Point mutations in a minibinder against an Hpt domain-containing protein from Euryhalocaulis

A phenylalanine on one of the target's helices stood out in the binding site, where it met several side chains of the starting design. The target was an Hpt domain-containing protein from Euryhalocaulis, and the design was an 80-residue minibinder. Every structure and every effect on binding reported here came from computation, not experiment.

Target sequence: MDEDEARRSTEQAIALFRSRFIERCANDAEAVRAWRKGRLSDDQDIISRLHKLAGLAGTFGFPELGREAAGIEDALSDGDEVSDAAWDSFLTRVDDVVSGSEDPVQGNPGE

Starting binder sequence: SAEKFWEIYEKYKGLPSREVVRIMREEGMTLEEILEPILEDKFDAPGDPDVANLVRALANQYRGDEEGFERLIIRLLAHV

Computed backbone of the complex, before any changes:
Amino acid sequence: MDEDEARRSTEQAIALFRSRFIERCANDAEAVRAWRKGRLSDDQDIISRLHKLAGLAGTFGFPELGREAAGIEDALSDGDEVSDAAWDSFLTRVDDVVSGSEDPVQGNPGE
Amino acid sequence: SAEKFWEIYEKYKGLPSREVVRIMREEGMTLEEILEPILEDKFDAPGDPDVANLVRALANQYRGDEEGFERLIIRLLAHV
Repeated sequence: MDEDEARRSTEQAIALFRSRFIERCANDAEAVRAWRKGRLSDDQDIISRLHKLAGLAGTFGFPELGREAAGIEDALSDGDEVSDAAWDSFLTRVDDVVSGSEDPVQGNPGE
Repeated sequence: SAEKFWEIYEKYKGLPSREVVRIMREEGMTLEEILEPILEDKFDAPGDPDVANLVRALANQYRGDEEGFERLIIRLLAHV
């Protein structure tokens, strides 16, 4: 296989899944906002969304988003209160990722 | 196969992820065969051919660096 062709194919596959990750971040933020307003009552759904987001974010170049998601996931799983500041920081970061204001960190996924 | 992955994972998930991957490899699974169900789970995309394409792309990116590819898979498994 041509090395340049393989590199381009790899970059395209990763970019496709980064786009899918970003789309899911947007959906997760909507669910979180609805849940915080009391329009959803399924706490385990929110924890599951944060867990999956935390596991993927670093792979697609958003390690800080991943760390914030993991921190909130841990707090909710322990039954601890999550401050408005922590929620606001997380949701603002999701918005920046979704809008393209926060660019992915360059490098191999999972490095 | 995804069935083999989940069977081994459910049986041994109390162990460190590195040990679970070692067991899967001892059972004859390739690193690509281990990675595919992990990504399918993370994206809620069972059987999605785009996941297979991503697996192949990552395997190609780690060509000649099996240890690095294994480390990636171990890290991803820790969040299953």

That phenylalanine, F17, belonged to a nonpolar patch with target I14, F21, L56 and F60, bordered by R20 and R24. The site extended to target H51 and G55 and to a loop containing P109 and G110. Each round tested a binder mutation against the reference, meaning the best design up to that point.

Round 1. A59Y, in binder helix 4, was predicted to boost binding and became part of the reference. Neither alanine nor tyrosine held a steady contact with the target, so the contacts did not explain the gain.

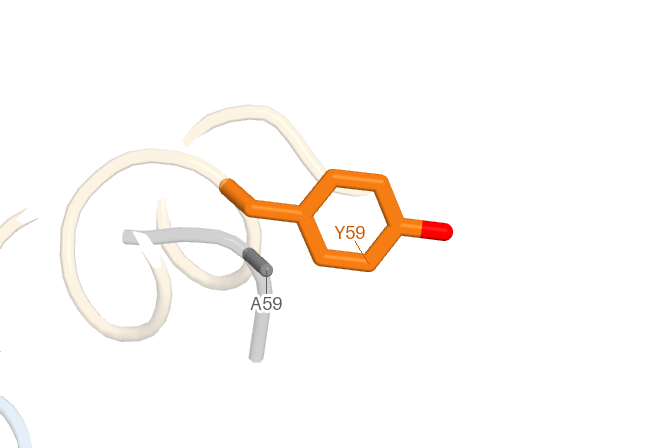
A59Y, with no target residue near enough to draw; close-ups show the old side chain in gray, the new one in orange and target residues in blue. The close-ups each come from a single predicted structure, whose polar contacts are dashed; the discussion ignores those that don't recur across predictions.

Round 2. With A45K, computed binding went down sharply, and the mutation was dropped. The alanine, in the loop between binder helices 3 and 4, had only grazed target R20. The lysine variant could not be placed on the target with confidence. A long, positive side chain may have been repelled by R20, which formed salt bridges with binder D48 and D50 in the starting design.

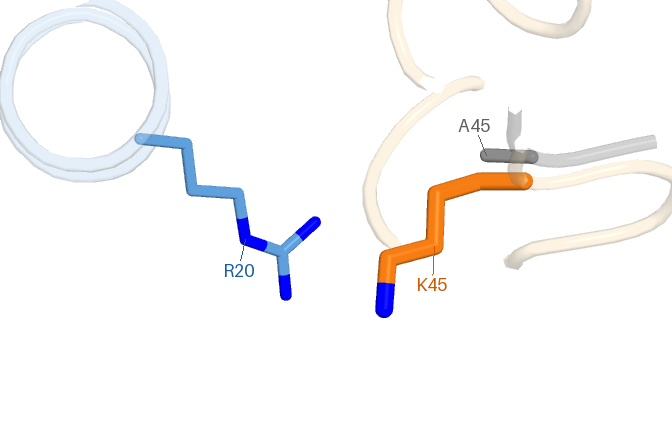
A45K shown with target R20.

Round 3. The predicted effect of L54A was strongly negative, and leucine stayed. From helix 4, it had rested against target I14 and F17; with alanine, no reliable model of the complex emerged. A methyl group probably could not fill the space that leucine occupied against this nonpolar surface.

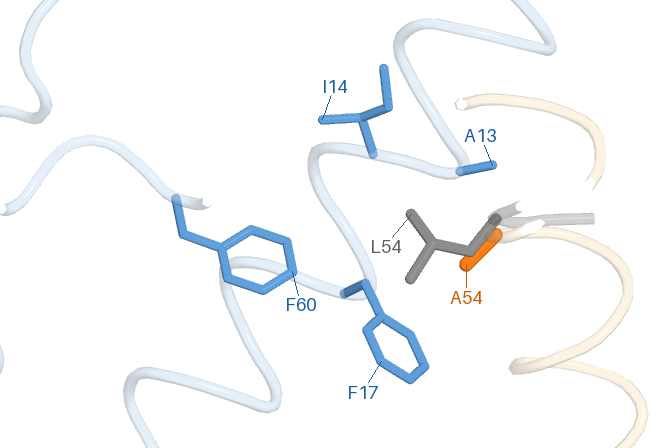
L54A shown with target A13, I14, F17 and F60.

Round 4. R71H left computed binding essentially unchanged and was not adopted. Neither residue at this helix 5 position engaged the target consistently, which fitted the small consequence of giving up a positive charge there.

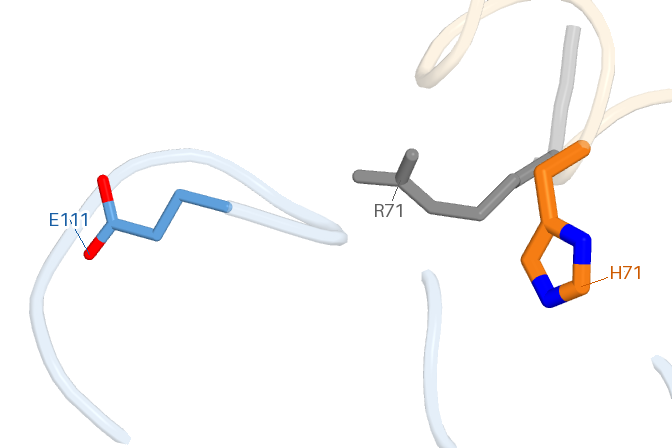
R71H shown with target E111.

Round 5. Computed binding went up with L58F, which joined A59Y in the reference. The helix 4 leucine had contacted only target P109. Phenylalanine kept that contact and also reached target T59 and F60. Its larger, flat ring presumably filled the space between the target's helix and loop more fully, with both proline and phenylalanine offering good partners for aromatic packing.

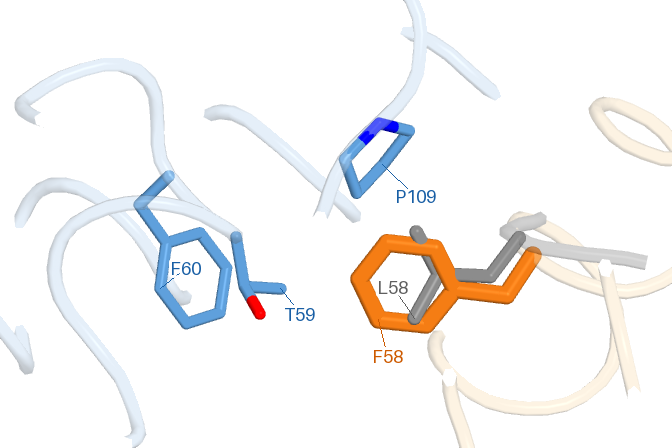
L58F shown with target T59, F60 and P109.

Round 6. The L54I variant was predicted to bind much more weakly and was discarded. Isoleucine preserved leucine's contacts with target I14 and F17 and added A13, but binder D50 lost its packing against target L16, and binder V51 came away from F17. Isoleucine branches closer to the backbone than leucine and may have shifted how helix 4 lay on the target. Together with round 3, this suggested that position 54 depended on shape as well as nonpolar bulk.

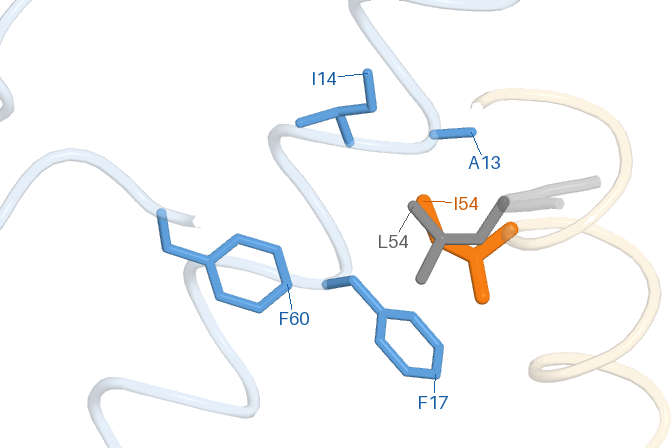
L54I shown with target A13, I14, F17 and F60.

Round 7. A57N was predicted to be very harmful and was not retained. The alanine, in helix 4, had nestled against target T10 and I14, whereas the asparagine variant had no dependable bound arrangement. The helices may have approached too closely there to admit a larger side chain.

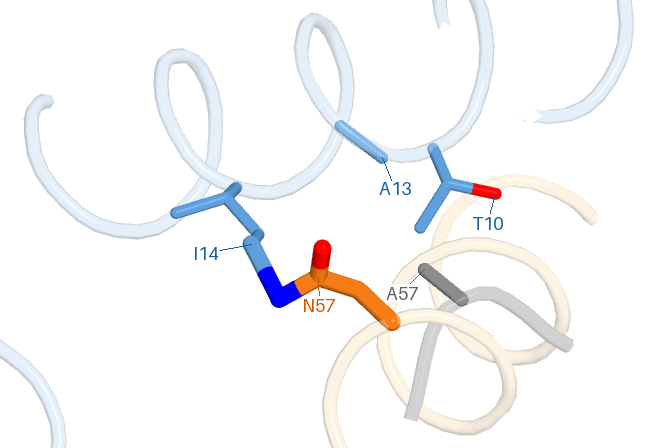
A57N shown with target T10, A13 and I14.

Round 8. H79N was predicted to be harmless but offered no clear gain, so histidine remained. Near the end of helix 5, the histidine had lain against target H51 and G55. Asparagine kept the G55 contact and formed a backbone hydrogen bond with H51. Either compact polar residue apparently suited this spot.

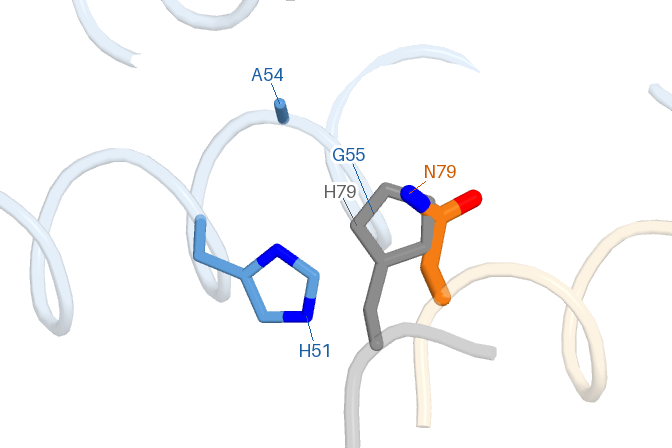
H79N shown with target H51, A54 and G55.

Round 9. A57V was predicted to diminish binding greatly, leaving the reference as it was. Alanine's fit against target T10 and I14 again gave way to a complex that could not be modelled confidently. Since nonpolar valine fared as poorly as polar asparagine, lack of room was a likelier cause than polarity.

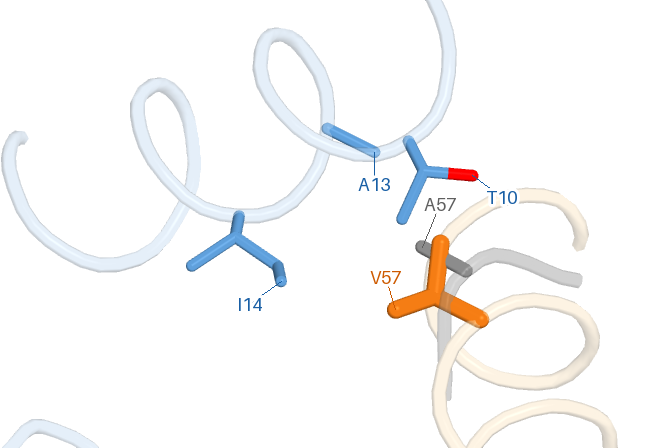
A57V shown with target T10, A13 and I14.

Round 10. For L72I the predicted effect was negative, and the mutation was set aside. The helix 5 leucine had only brushed target T59 and P109, while isoleucine packed against G110. These contacts did not account for the decline, although isoleucine's lower preference for helices might have contributed.

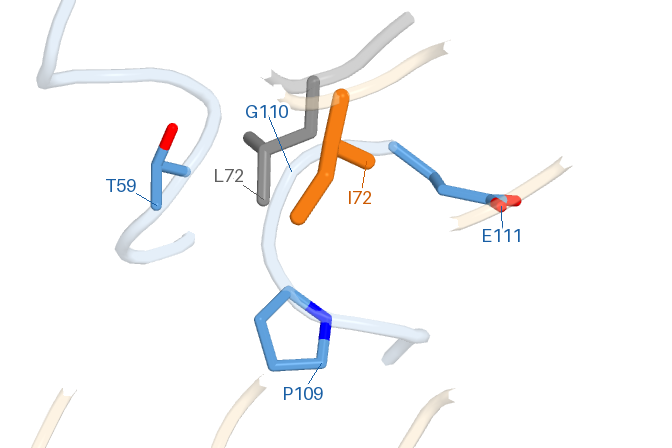
L72I shown with target T59, P109, G110 and E111.

Round 11. Computed binding went down with V51L, so valine was kept. Both residues packed from helix 4 against target F17, and the longer leucine found no new partner. The contacts gave no clear reason for the loss; the smaller valine may simply have fitted better beside the ring.

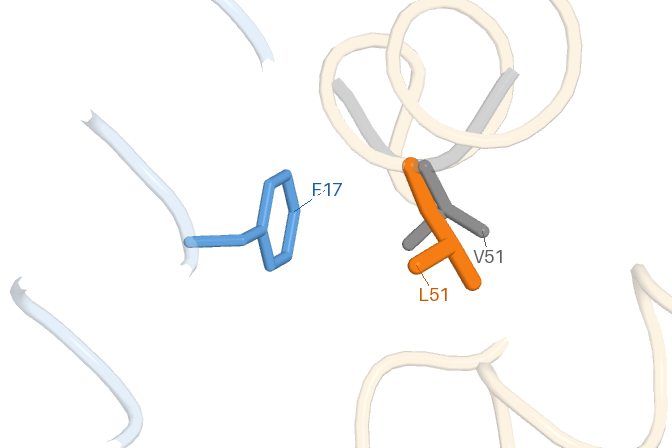
V51L shown with target F17.

Round 12. F43H had a large negative predicted effect and was not carried forward. From helix 3, phenylalanine had packed among target F17, R20, F21, L56 and F60. Histidine retained only L56. A new salt bridge between binder D44 and target R24, and packing of binder L72 on target G110, did not compensate. The smaller, more polar ring was probably a poor match for this largely nonpolar pocket.

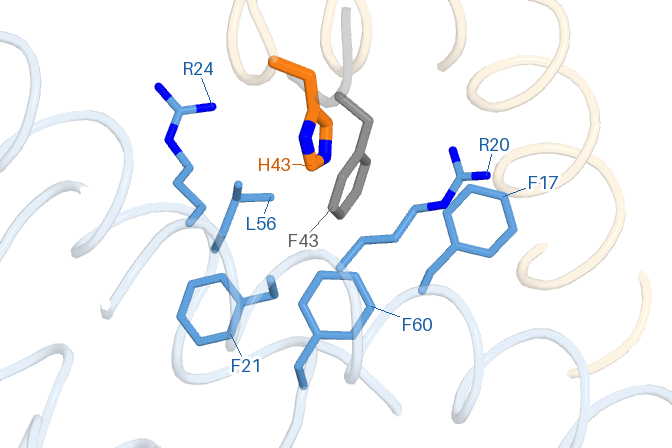
F43H shown with target F17, R20, F21, R24, L56 and F60.

Round 13. A78I made no appreciable difference to computed binding and was left out. At this position late in helix 5, both alanine and isoleucine made only glancing contact with target H51, so the added bulk apparently found nothing to pack against.

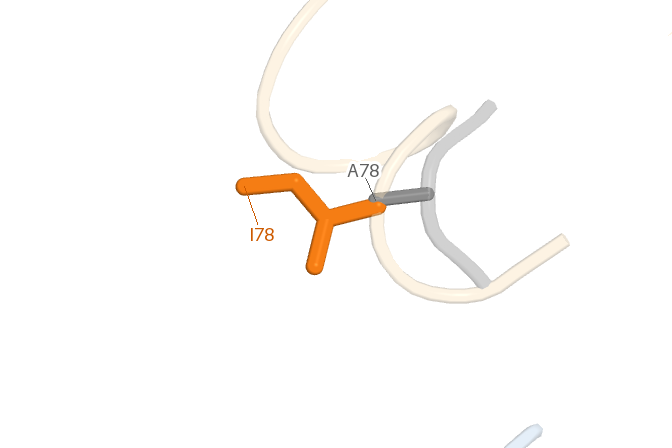
A78I, with no target residue near enough to draw.

Round 14. K42L was predicted to boost binding greatly and entered the reference alongside A59Y+L58F. The helix 3 lysine had made a backbone hydrogen bond with target R24 and packed against L56. Leucine kept both and also packed against target K52. Elsewhere, binder D41 gained a salt bridge with K52, binder Y62 a hydrogen bond to the backbone of target G110, and binder L72 packing against G110. Removing a positive charge near R24 and K52 plausibly relieved repulsion, while leucine suited both L56 and the hydrocarbon stem of K52.

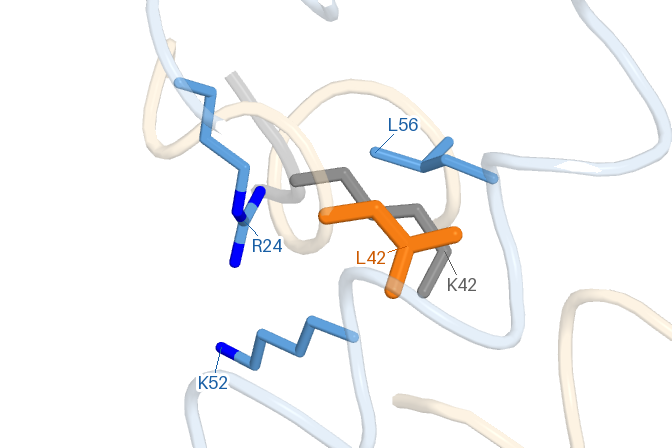
K42L shown with target R24, K52 and L56.

Round 15. The F43Y variant was predicted to bind more weakly, and phenylalanine was retained. Tyrosine still packed against target F17, R20, L56 and F60 and added a hydrogen bond to the F17 backbone, but it lost F21. Packing also disappeared between binder F58 and target F60, binder Y62 and target P109, and binder H79 and target H51. Accommodating the hydroxyl may have displaced the binder. As with histidine, a polar group seemed unwelcome in this pocket, though the penalty was smaller.

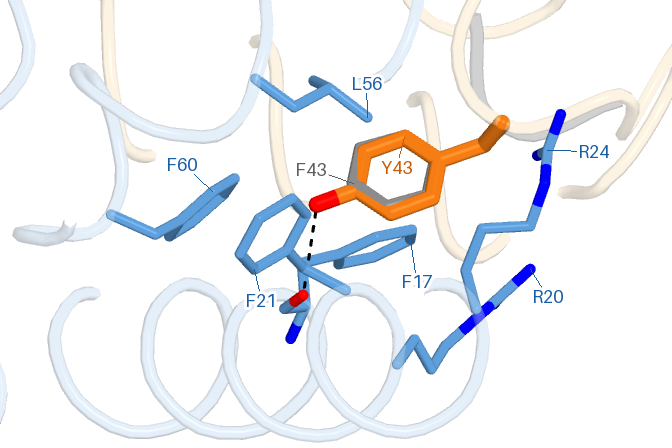
F43Y shown with target F17, R20, F21, R24, L56 and F60.

Round 16. H79R was predicted to be harmful and was not taken up. In the reference, histidine hydrogen-bonded to the backbones of target H51 and G55 and packed against H51, A54 and G55. Arginine gained a salt bridge with target E73 and a further hydrogen bond to H51, but gave up the A54 contact and the bond to G55. Nearby, binder A78 lost its backbone hydrogen bond with H51, and binder R75 traded its bonds to target G55 and T59 for packing on G110. Given that asparagine had been tolerated, arginine's length or charge may have unsettled this end of helix 5.

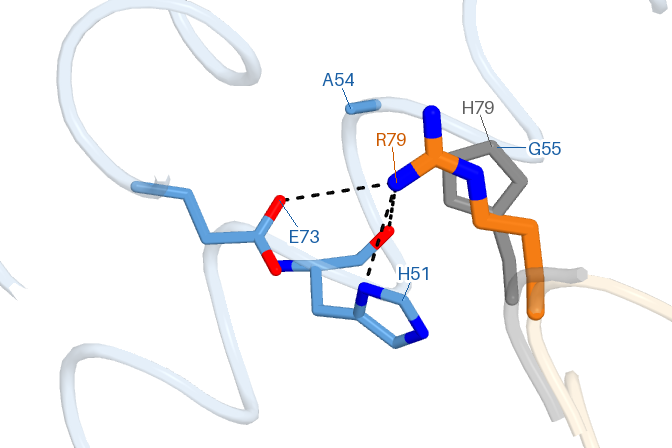
H79R shown with target H51, A54, G55 and E73.

Round 17. With R75K, computed binding stayed about level, and the reference was unchanged. The helix 5 arginine had hydrogen-bonded to target T59 and to the backbones of G55 and P109, whereas lysine held no persistent contact. Those bonds perhaps contributed little overall, since polar groups at an interface edge can bond with water instead.

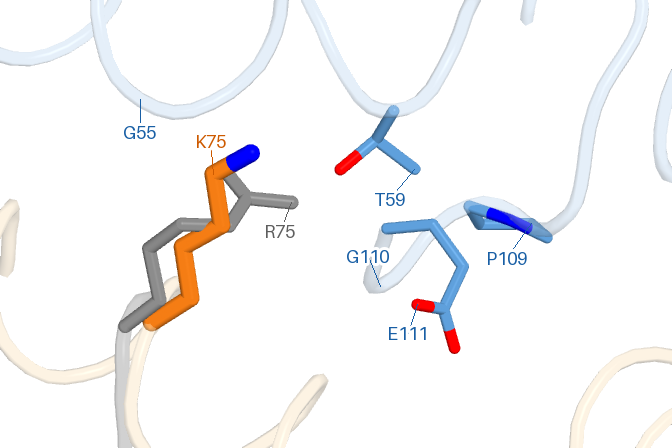
R75K shown with target G55, T59, P109, G110 and E111.

The best design overall was K42L+L58F+A59Y. Its complex was modelled with confidence, and it was predicted to bind much more tightly than the starting design.

Final binder sequence: SAEKFWEIYEKYKGLPSREVVRIMREEGMTLEEILEPILEDLFDAPGDPDVANLVRAFYNQYRGDEEGFERLIIRLLAHV

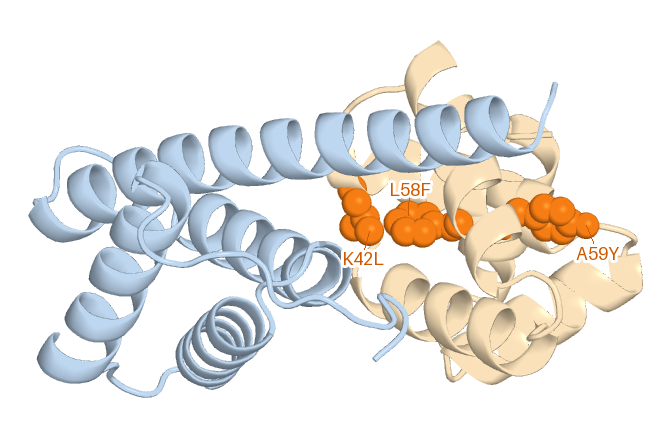
The whole final complex, with the target in pale blue, the binder in pale orange and the side chains that differ from the start as orange spheres.

Against this target, the predictions favored closely fitted nonpolar side chains on binder helices 3 and 4. Phenylalanine was preferred at position 43, in the pocket lined by target F17, F21, L56 and F60. Valine at 51 and leucine at 54 suited target F17, and alanine at 57 suited the close approach to T10 and I14. Computed binding benefited from phenylalanine at 58, against target T59, F60 and P109, and most clearly from leucine at 42, against K52 and L56. Tyrosine at 59 was also favored, for no evident reason. Binder D41 and D48 paired with target K52 and R20, although neither aspartate was varied. Helix 5 was more forgiving, tolerating the changes tried at 71, 75 and 78 and either histidine or asparagine at 79.

The predictions argued against lysine at 42 or 45 near the target's basic residues, polar rings at 43, larger side chains at 51 or 57, alanine at 54, isoleucine at 54 or 72, and arginine at 79. They did not favor a new hydrogen bond or salt bridge when it came at the cost of existing packing.